# An antibody Fv against a small phage T4 protein

The target is the uncharacterized 12.4 kDa protein from the nrdA-td intergenic region of Enterobacteria phage T4. The site is made mostly of loops, with some helical surface, and mixes aromatic, aliphatic and charged side chains.

Target sequence: MTNYSSVGRLCRVVNKYKSDFDVNIHRGTFWGNYVGKDAGSREAAIELFKKDFIRRIKSGEITKAHLEPLRGMRLGCTCKPKPCHGDIIAHIVNRLFKDDFQVEDLCN

Starting Fv: VH: QVQLVQSGAEVKKPGASVKVSCKAFGYISIFDGIHWVRQAPGQGLEWVGWIIPVDGITKYAQKFQGRVTMTRDTSISTAYMELSRLRSDDTAVYYCARTRANSGIGGFDVWGQGTMVTVSS VL: DIQMTQSPSSVSASVGDRVTIACRASQDIEKELNWYQQRPGKAPQLLIYAADKLHSGVPSRFSGSGSGTDFTLTINSLQPEDFATYYCQQDYSEPWTFGGGTKLEIK

Predicted complex (target, then binder):
Amino acid sequence: MTNYSSVGRLCRVVNKYKSDFDVNIHRGTFWGNYVGKDAGSREAAIELFKKDFIRRIKSGEITKAHLEPLRGMRLGCTCKPKPCHGDIIAHIVNRLFKDDFQVEDLCN
Amino acid sequence: QVQLVQSGAEVKKPGASVKVSCKAFGYISIFDGIHWVRQAPGQGLEWVGWIIPVDGITKYAQKFQGRVTMTRDTSISTAYMELSRLRSDDTAVYYCARTRANSGIGGFDVWGQGTMVTVSS
Amino acid sequence: DIQMTQSPSSVSASVGDRVTIACRASQDIEKELNWYQQRPGKAPQLLIYAADKLHSGVPSRFSGSGSGTDFTLTINSLQPEDFATYYCQQDYSEPWTFGGGTKLEIK
């Protein structure tokens, strides 16, 4: 078992052209940003994704069991160092598996 | 080994519908994308659309919108593509193919064997 | 829609030759480009993904390069089993689109 203080234990986003990655988060997979496809800006697209992603988690459409395989994984995107929807996924995965954090604690 | 096995060839008249199945064997995630790609005789490849099995989200190429429906039954690891109001220019081999969600691999890494659909008077 | 243009449409070459196939996208697609091989009567098979990453089990004589709009598939030391049609495909933006194909004939 590796020490969680080391790199590679947190879920994080990497640029797929500069690094190996573990999970494809593009459209064509479950992890794609479909609600933000036609948003007017990167920030708007990410915000739409965040709201929808949190809604799906709170409703049970996305469960902790769906998210657990992402723990410690490198999410591949083309965006970094710019923000992307993968940042939302990584943040929520890293928060939801802490001892004191509950699904009800997620907010917009 | 992951395999996608498709239903057999179909011969249809113009105006009819066809439903092609694509059954997965071996490890396939319900988070993977299942795509449909067709190839008319002697022609290139054309993307029809995709479905994500876990929640049934679909996307269709514009030229098929309104005529194609993609569905799935996760209990038997099977995806379906139904194309309605068939025309003679829908004659093609229809492939299903997979994109992996939980892997660093891109592209359509597994393809079904294809299903020939012939539309003739 | 992103249009993918392949050239040449066909090429004839000898065993042992080096063959290069070009693919041009109508807009910048970064490295979101895949290459497939289709043997006669068979489904396509993935060769290269993300412009230059060799899919598992594909012989090392195949390689890909490029980014942006211009991409190349190279086959070194052509073998008889490489007789096939080759397709590029972008997965940058829906709808996913393919090049028109390049038929490789072995002399």

Binder residues are labelled HC or LC, for heavy or light chain, and numbered sequentially along each chain. All structures and binding effects described here come from computation rather than experiment. Each variant is built on the best design so far and compared with it.

The starting Fv cannot be placed on the target with confidence, so we cannot say what any of its residues touch.

## HC CDR3 and the surrounding loops

Variant 1 combines HC S103E/G104E in CDR3 with LC E94D, also in CDR3. Predicted affinity decreases, and there is no reliable pose to inspect. Two small HC residues become adjacent acids, which could change both the charge and the shape of the loop.

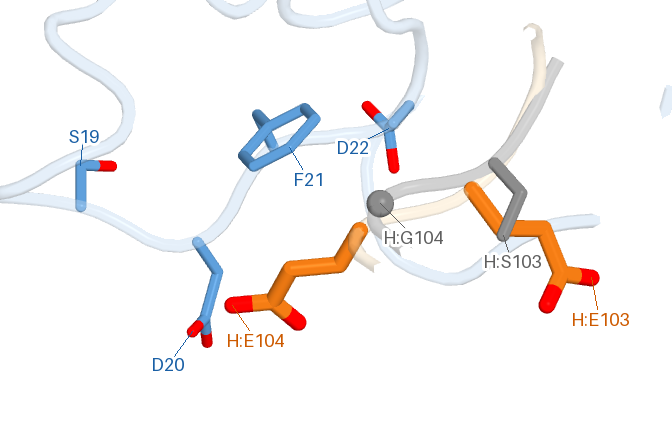
HC S103E/G104E with target S19, D20, F21 and D22, showing old side chains in gray, new ones in orange and target residues in blue. In every panel, a dashed line is a polar contact in that particular model; the text follows the consensus of the predictions, so the two can differ.

Variant 2, HC N102V/G104H, trades an amide for a branched hydrophobic side chain and gives the glycine position an imidazole ring. Predicted affinity is lower than for the start, and the placement remains uncertain. Asparagine and glycine both tolerate unusual backbone angles, so the loop may lose a conformation it needs.

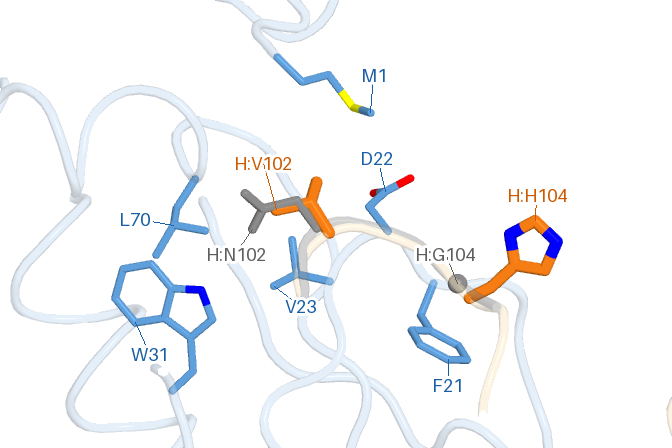
HC N102V/G104H with target F21, D22, V23, W31 and L70.

In variant 3, HC I52L moves a branch point in CDR2, while LC K31Y exchanges a positive charge in CDR1 for an aromatic ring. The pair lowers predicted affinity. There are no dependable contacts to explain why.

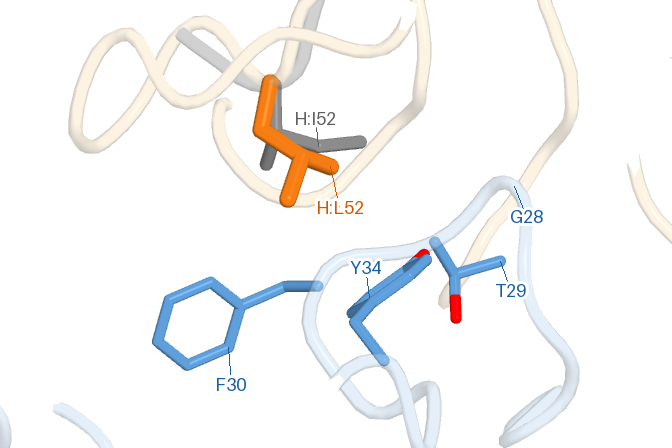
HC I52L with target G28, T29, F30 and Y34.

Variant 4 pairs HC G104I with LC E32F in CDR1, making both positions hydrophobic. Predicted affinity decreases. The binding mode is still unresolved, so added nonpolar surface here does not seem enough to seat the Fv.

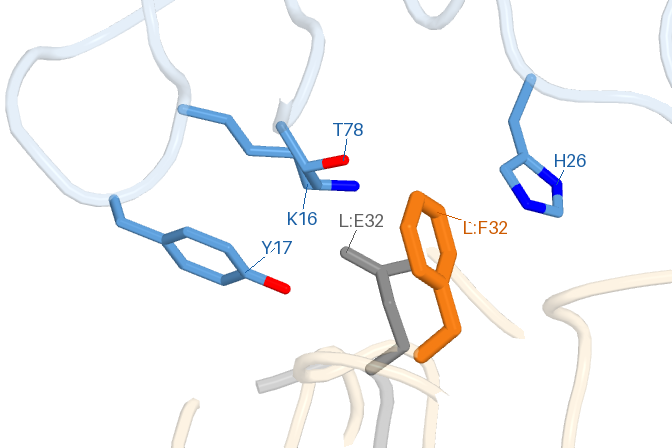
LC E32F with target K16, Y17, H26 and T78.

Variant 5 shifts the net charge in the positive direction through HC N102K/G104M and LC E94Q. Its predicted affinity is lower. Without a settled pose, the effects of charge and bulk cannot be separated.

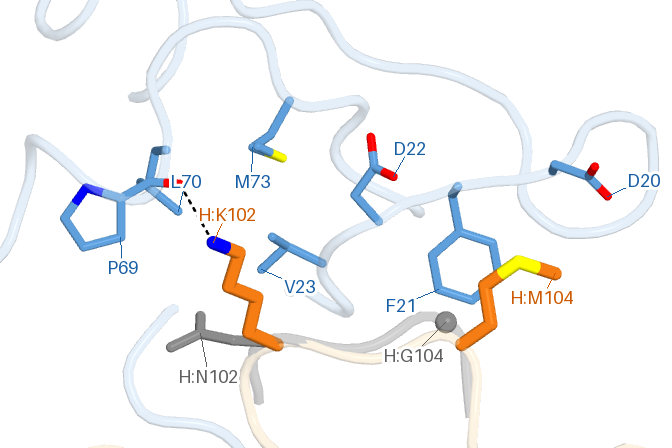
HC N102K/G104M with target F21, D22, V23, P69 and L70.

Variant 6 places an amide in CDR3 with HC A101N and shortens an acid with LC E94D. Predicted affinity falls, with no trustworthy geometry to account for it. LC E94D also appears in variant 1, but has partners both times and cannot be blamed alone.

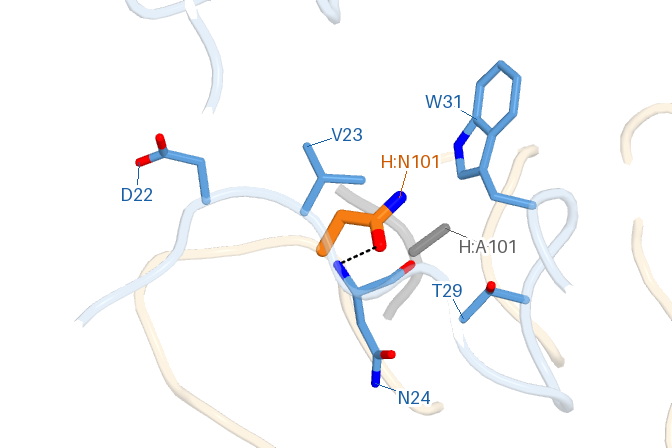
HC A101N with target D22, V23, N24, T29 and W31.

Variant 7 joins HC G104I to LC K31V, which puts a short hydrophobic side chain in place of lysine. Predicted affinity decreases, and the complex stays poorly defined. Every replacement of HC G104 up to here is much larger than glycine, so crowding is plausible, though none is tested singly.

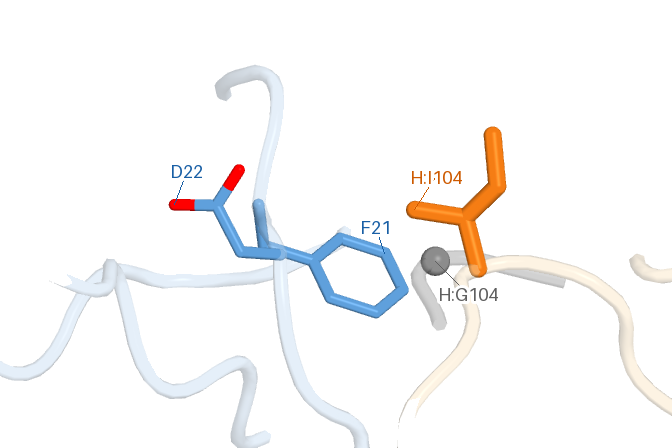
HC G104I with target F21 and D22.

## HC CDR2 and the CDR1 loops

Variant 8, HC G33Q/W50L/K59Y, adds a side chain in CDR1 and, in CDR2, shrinks a tryptophan and swaps a lysine for tyrosine. Predicted affinity comes out lower. The modelled orientation is too uncertain to suggest a cause.

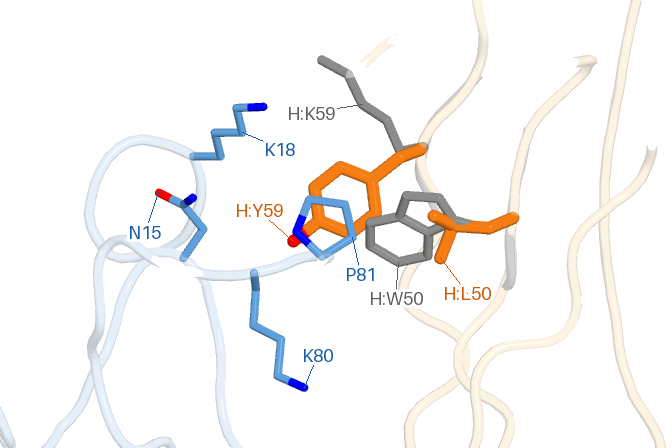
HC W50L/K59Y, with the old binder laid onto the new pose, beside target N15, K18, K80 and P81.

Variant 9 trims CDR2 with HC I52V and adds LC K31M/S93Q, removing a charge and lengthening a polar side chain. Predicted affinity decreases, again without interpretable contacts. The starting Fv remains the best design so far.

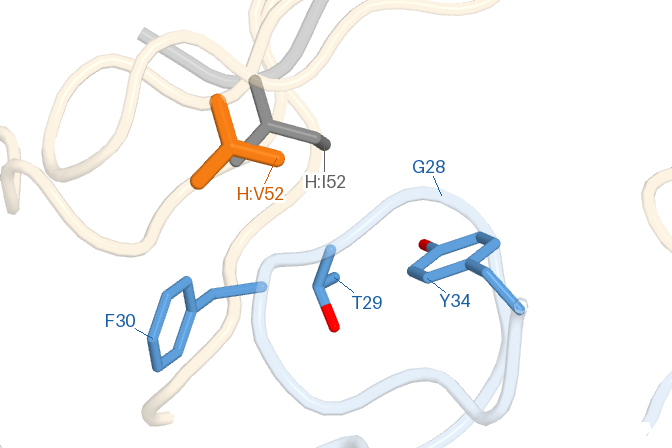
HC I52V with target G28, T29, F30 and Y34.

Variant 10 combines HC W50T with LC E30I in CDR1, replacing a bulky ring and an acid whose contacts are unknown. Predicted affinity increases, and both replacements are carried forward.

The Fv now has a credible pose. LC I30 lies against target Y17 and T78, while HC T50 makes no persistent contact with the target. Isoleucine suits a surface formed by a tyrosine ring and a threonine methyl group, and removing the tryptophan may let nearby loops settle differently. The gain belongs to the pair.

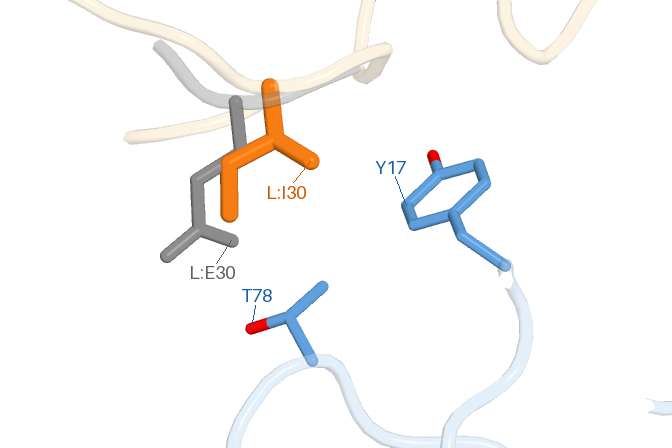
LC E30I with target Y17 and T78.

Variant 11, HC T50W/I57R, restores the tryptophan and puts an arginine farther along CDR2. Neither HC T50 nor HC I57 steadily touches the target beforehand. Predicted affinity is essentially unchanged, so variant 10 stays the best design so far.

HC W50 rests against target G28 and Y34. HC R57 also meets target Y34 and forms a salt bridge with D52, but sits near the like charge of target R56. Elsewhere, LC E32 gains a hydrogen bond to target H26 and LC E94 contacts target R27, while HC H35 loses its packing against target G28. Repulsion and the cost of desolvating a charge may offset the additions. The model evidently can accommodate tryptophan at HC 50, which argues against a simple clash in the start.

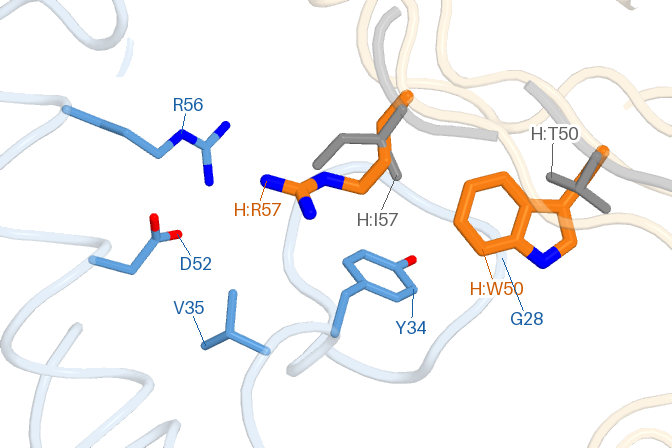
HC T50W/I57R with target G28, Y34, D52 and R56.

## HC CDR3 along the target's loops and helices

Variant 12 applies HC I57R/N102F to variant 10, where HC I57 has no lasting target contact and HC N102 hydrogen-bonds to target W31. Predicted affinity is far higher, making this the best design so far.

HC F102 gives up that hydrogen bond and nestles among target V23, W31, P69 and L70. HC R57 again lies against target Y34 and near R56, here without the salt bridge. The CDR3 backbone pairing also shifts by a residue: HC A101 takes over the hydrogen bond to target N24 from HC S103, which takes over the bond to target D22 from HC G104. HC V54 now reaches target H66.

Covering a hydrophobic patch with a phenyl ring is a likely contributor, although neither replacement is tested alone. Valine at HC 102 accompanies a loss in variant 2, so side-chain size or the neighbouring sequence may matter as much as hydrophobicity.

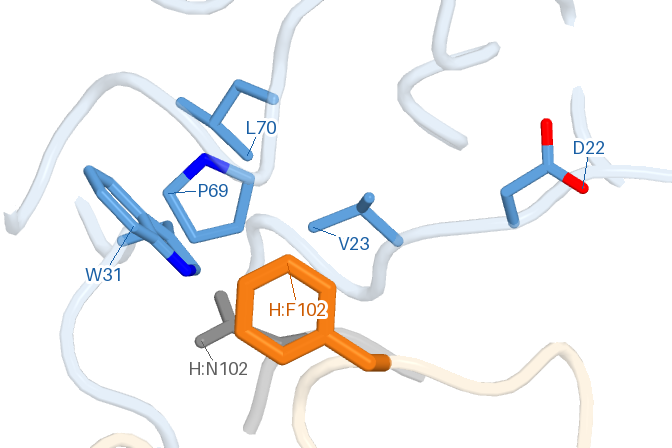
HC N102F with target D22, V23, W31, P69 and L70.

## The base of HC CDR3 and the LC edge

Variant 13 pairs HC T99Y with the reversion LC I30E. In variant 12, HC T99 only grazes target N24, G28 and T29, and LC I30 leans on target Y17. Predicted affinity stays about level, and neither replacement is kept.

HC Y99 fits against the residues that threonine only brushed and hydrogen-bonds to target N24. LC E30 still touches target Y17 and adds a hydrogen bond to T78. HC H35 bonds to the backbone of target G28, and the backbones of LC D91 and Y92 bond to target H26. Against this, target R27 loses its packing with LC E94 and W96 and its salt bridge to LC E94. The gains and losses may roughly cancel.

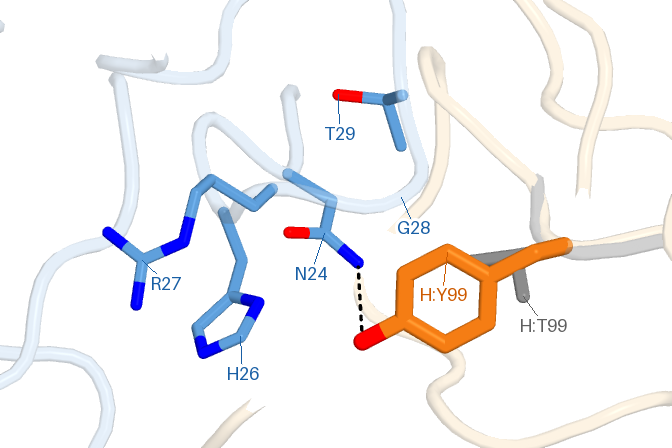
HC T99Y with target N24, H26, R27, G28 and T29.

Variant 14, also built on variant 12, combines HC T99Y/G104S with LC Y92D in CDR3. All the outgoing residues make only marginal contact: HC T99 as before, HC G104 with target F21 and D22, and LC Y92 with target R27. Predicted affinity increases, and these replacements are kept.

HC Y99 again hydrogen-bonds to target N24 and covers G28 and T29, and HC H35 again bonds to the target G28 backbone. HC S104 sits against target F21, while LC D92 has no stable partner on the target. Target R27 loses its salt bridge to LC E94 and its contact with LC W96, and HC K59 approaches the like charge of target K37.

A closer fit along HC CDR3 may outweigh those costs, with serine perhaps small enough to suit HC 104. This variant differs from variant 13 at HC 104, LC 30 and LC 92, however, so no single residue accounts for their different outcomes.

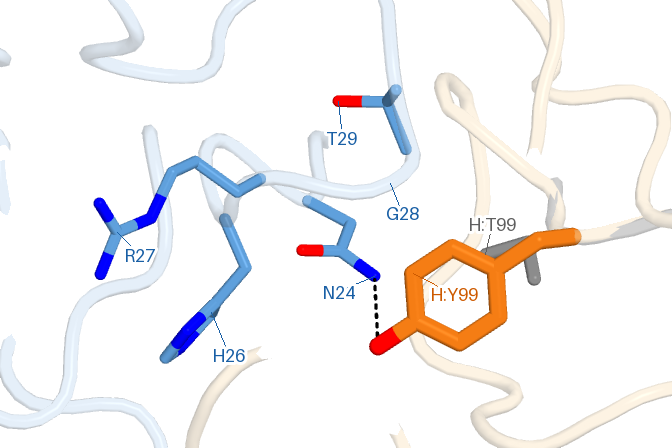
HC T99Y in variant 14, with target N24, H26, R27, G28 and T29.

## The interface as a whole

Variant 14 is the best overall, with a confidently modelled interface and far higher predicted affinity than the start. It carries HC W50T/I57R/T99Y/N102F/G104S and LC E30I/Y92D.

Final Fv: VH: QVQLVQSGAEVKKPGASVKVSCKAFGYISIFDGIHWVRQAPGQGLEWVGTIIPVDGRTKYAQKFQGRVTMTRDTSISTAYMELSRLRSDDTAVYYCARYRAFSSIGGFDVWGQGTMVTVSS VL: DIQMTQSPSSVSASVGDRVTIACRASQDIIKELNWYQQRPGKAPQLLIYAADKLHSGVPSRFSGSGSGTDFTLTINSLQPEDFATYYCQQDDSEPWTFGGGTKLEIK

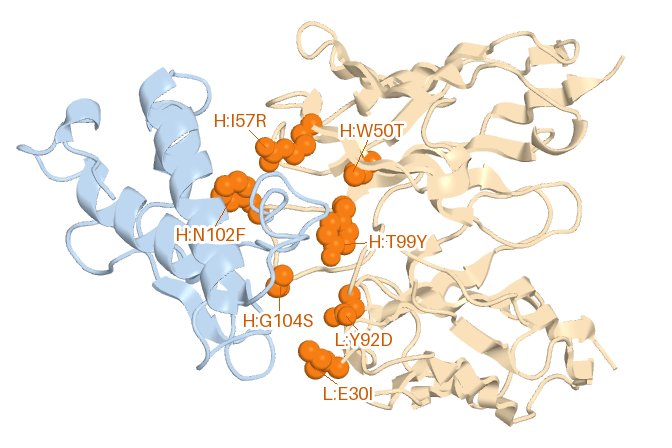
The final complex, with the target in pale blue, the binder in pale orange and side chains that differ from the start as orange spheres.

The predictions favor an HC CDR3 that combines aromatic packing with backbone pairing. That means phenylalanine at HC 102 for the patch of target V23, W31, P69 and L70, tyrosine at HC 99 to reach target N24, G28 and T29, and a small residue at HC 104 beside target F21. The backbones of HC A101 and S103 should remain free to pair with target N24 and D22.

The modelled interface also relies on residues present from the start. HC F31 and G33 pair with the backbone of target F30 and G28, and the nonpolar HC F31, I52 and V54 gather around target F30. At the charged margin, HC D55 forms a salt bridge with target R56, alongside one from the introduced HC R57 to target D52. On the LC side, the favored arrangement has I30, K31 and E32 around target Y17, with the acid of LC E32 answering target K16. HC 50 and LC 92 need not touch the target.

The predictions argue against bulky or acidic residues at HC 104, and for caution in replacing HC I52 or LC K31, although that evidence comes from combined replacements with uncertain poses. Positive charges near target R56 and K37 are tolerated but may carry a cost. Any added contact should be weighed against what it displaces, since new packing and hydrogen bonds can leave predicted affinity where it was.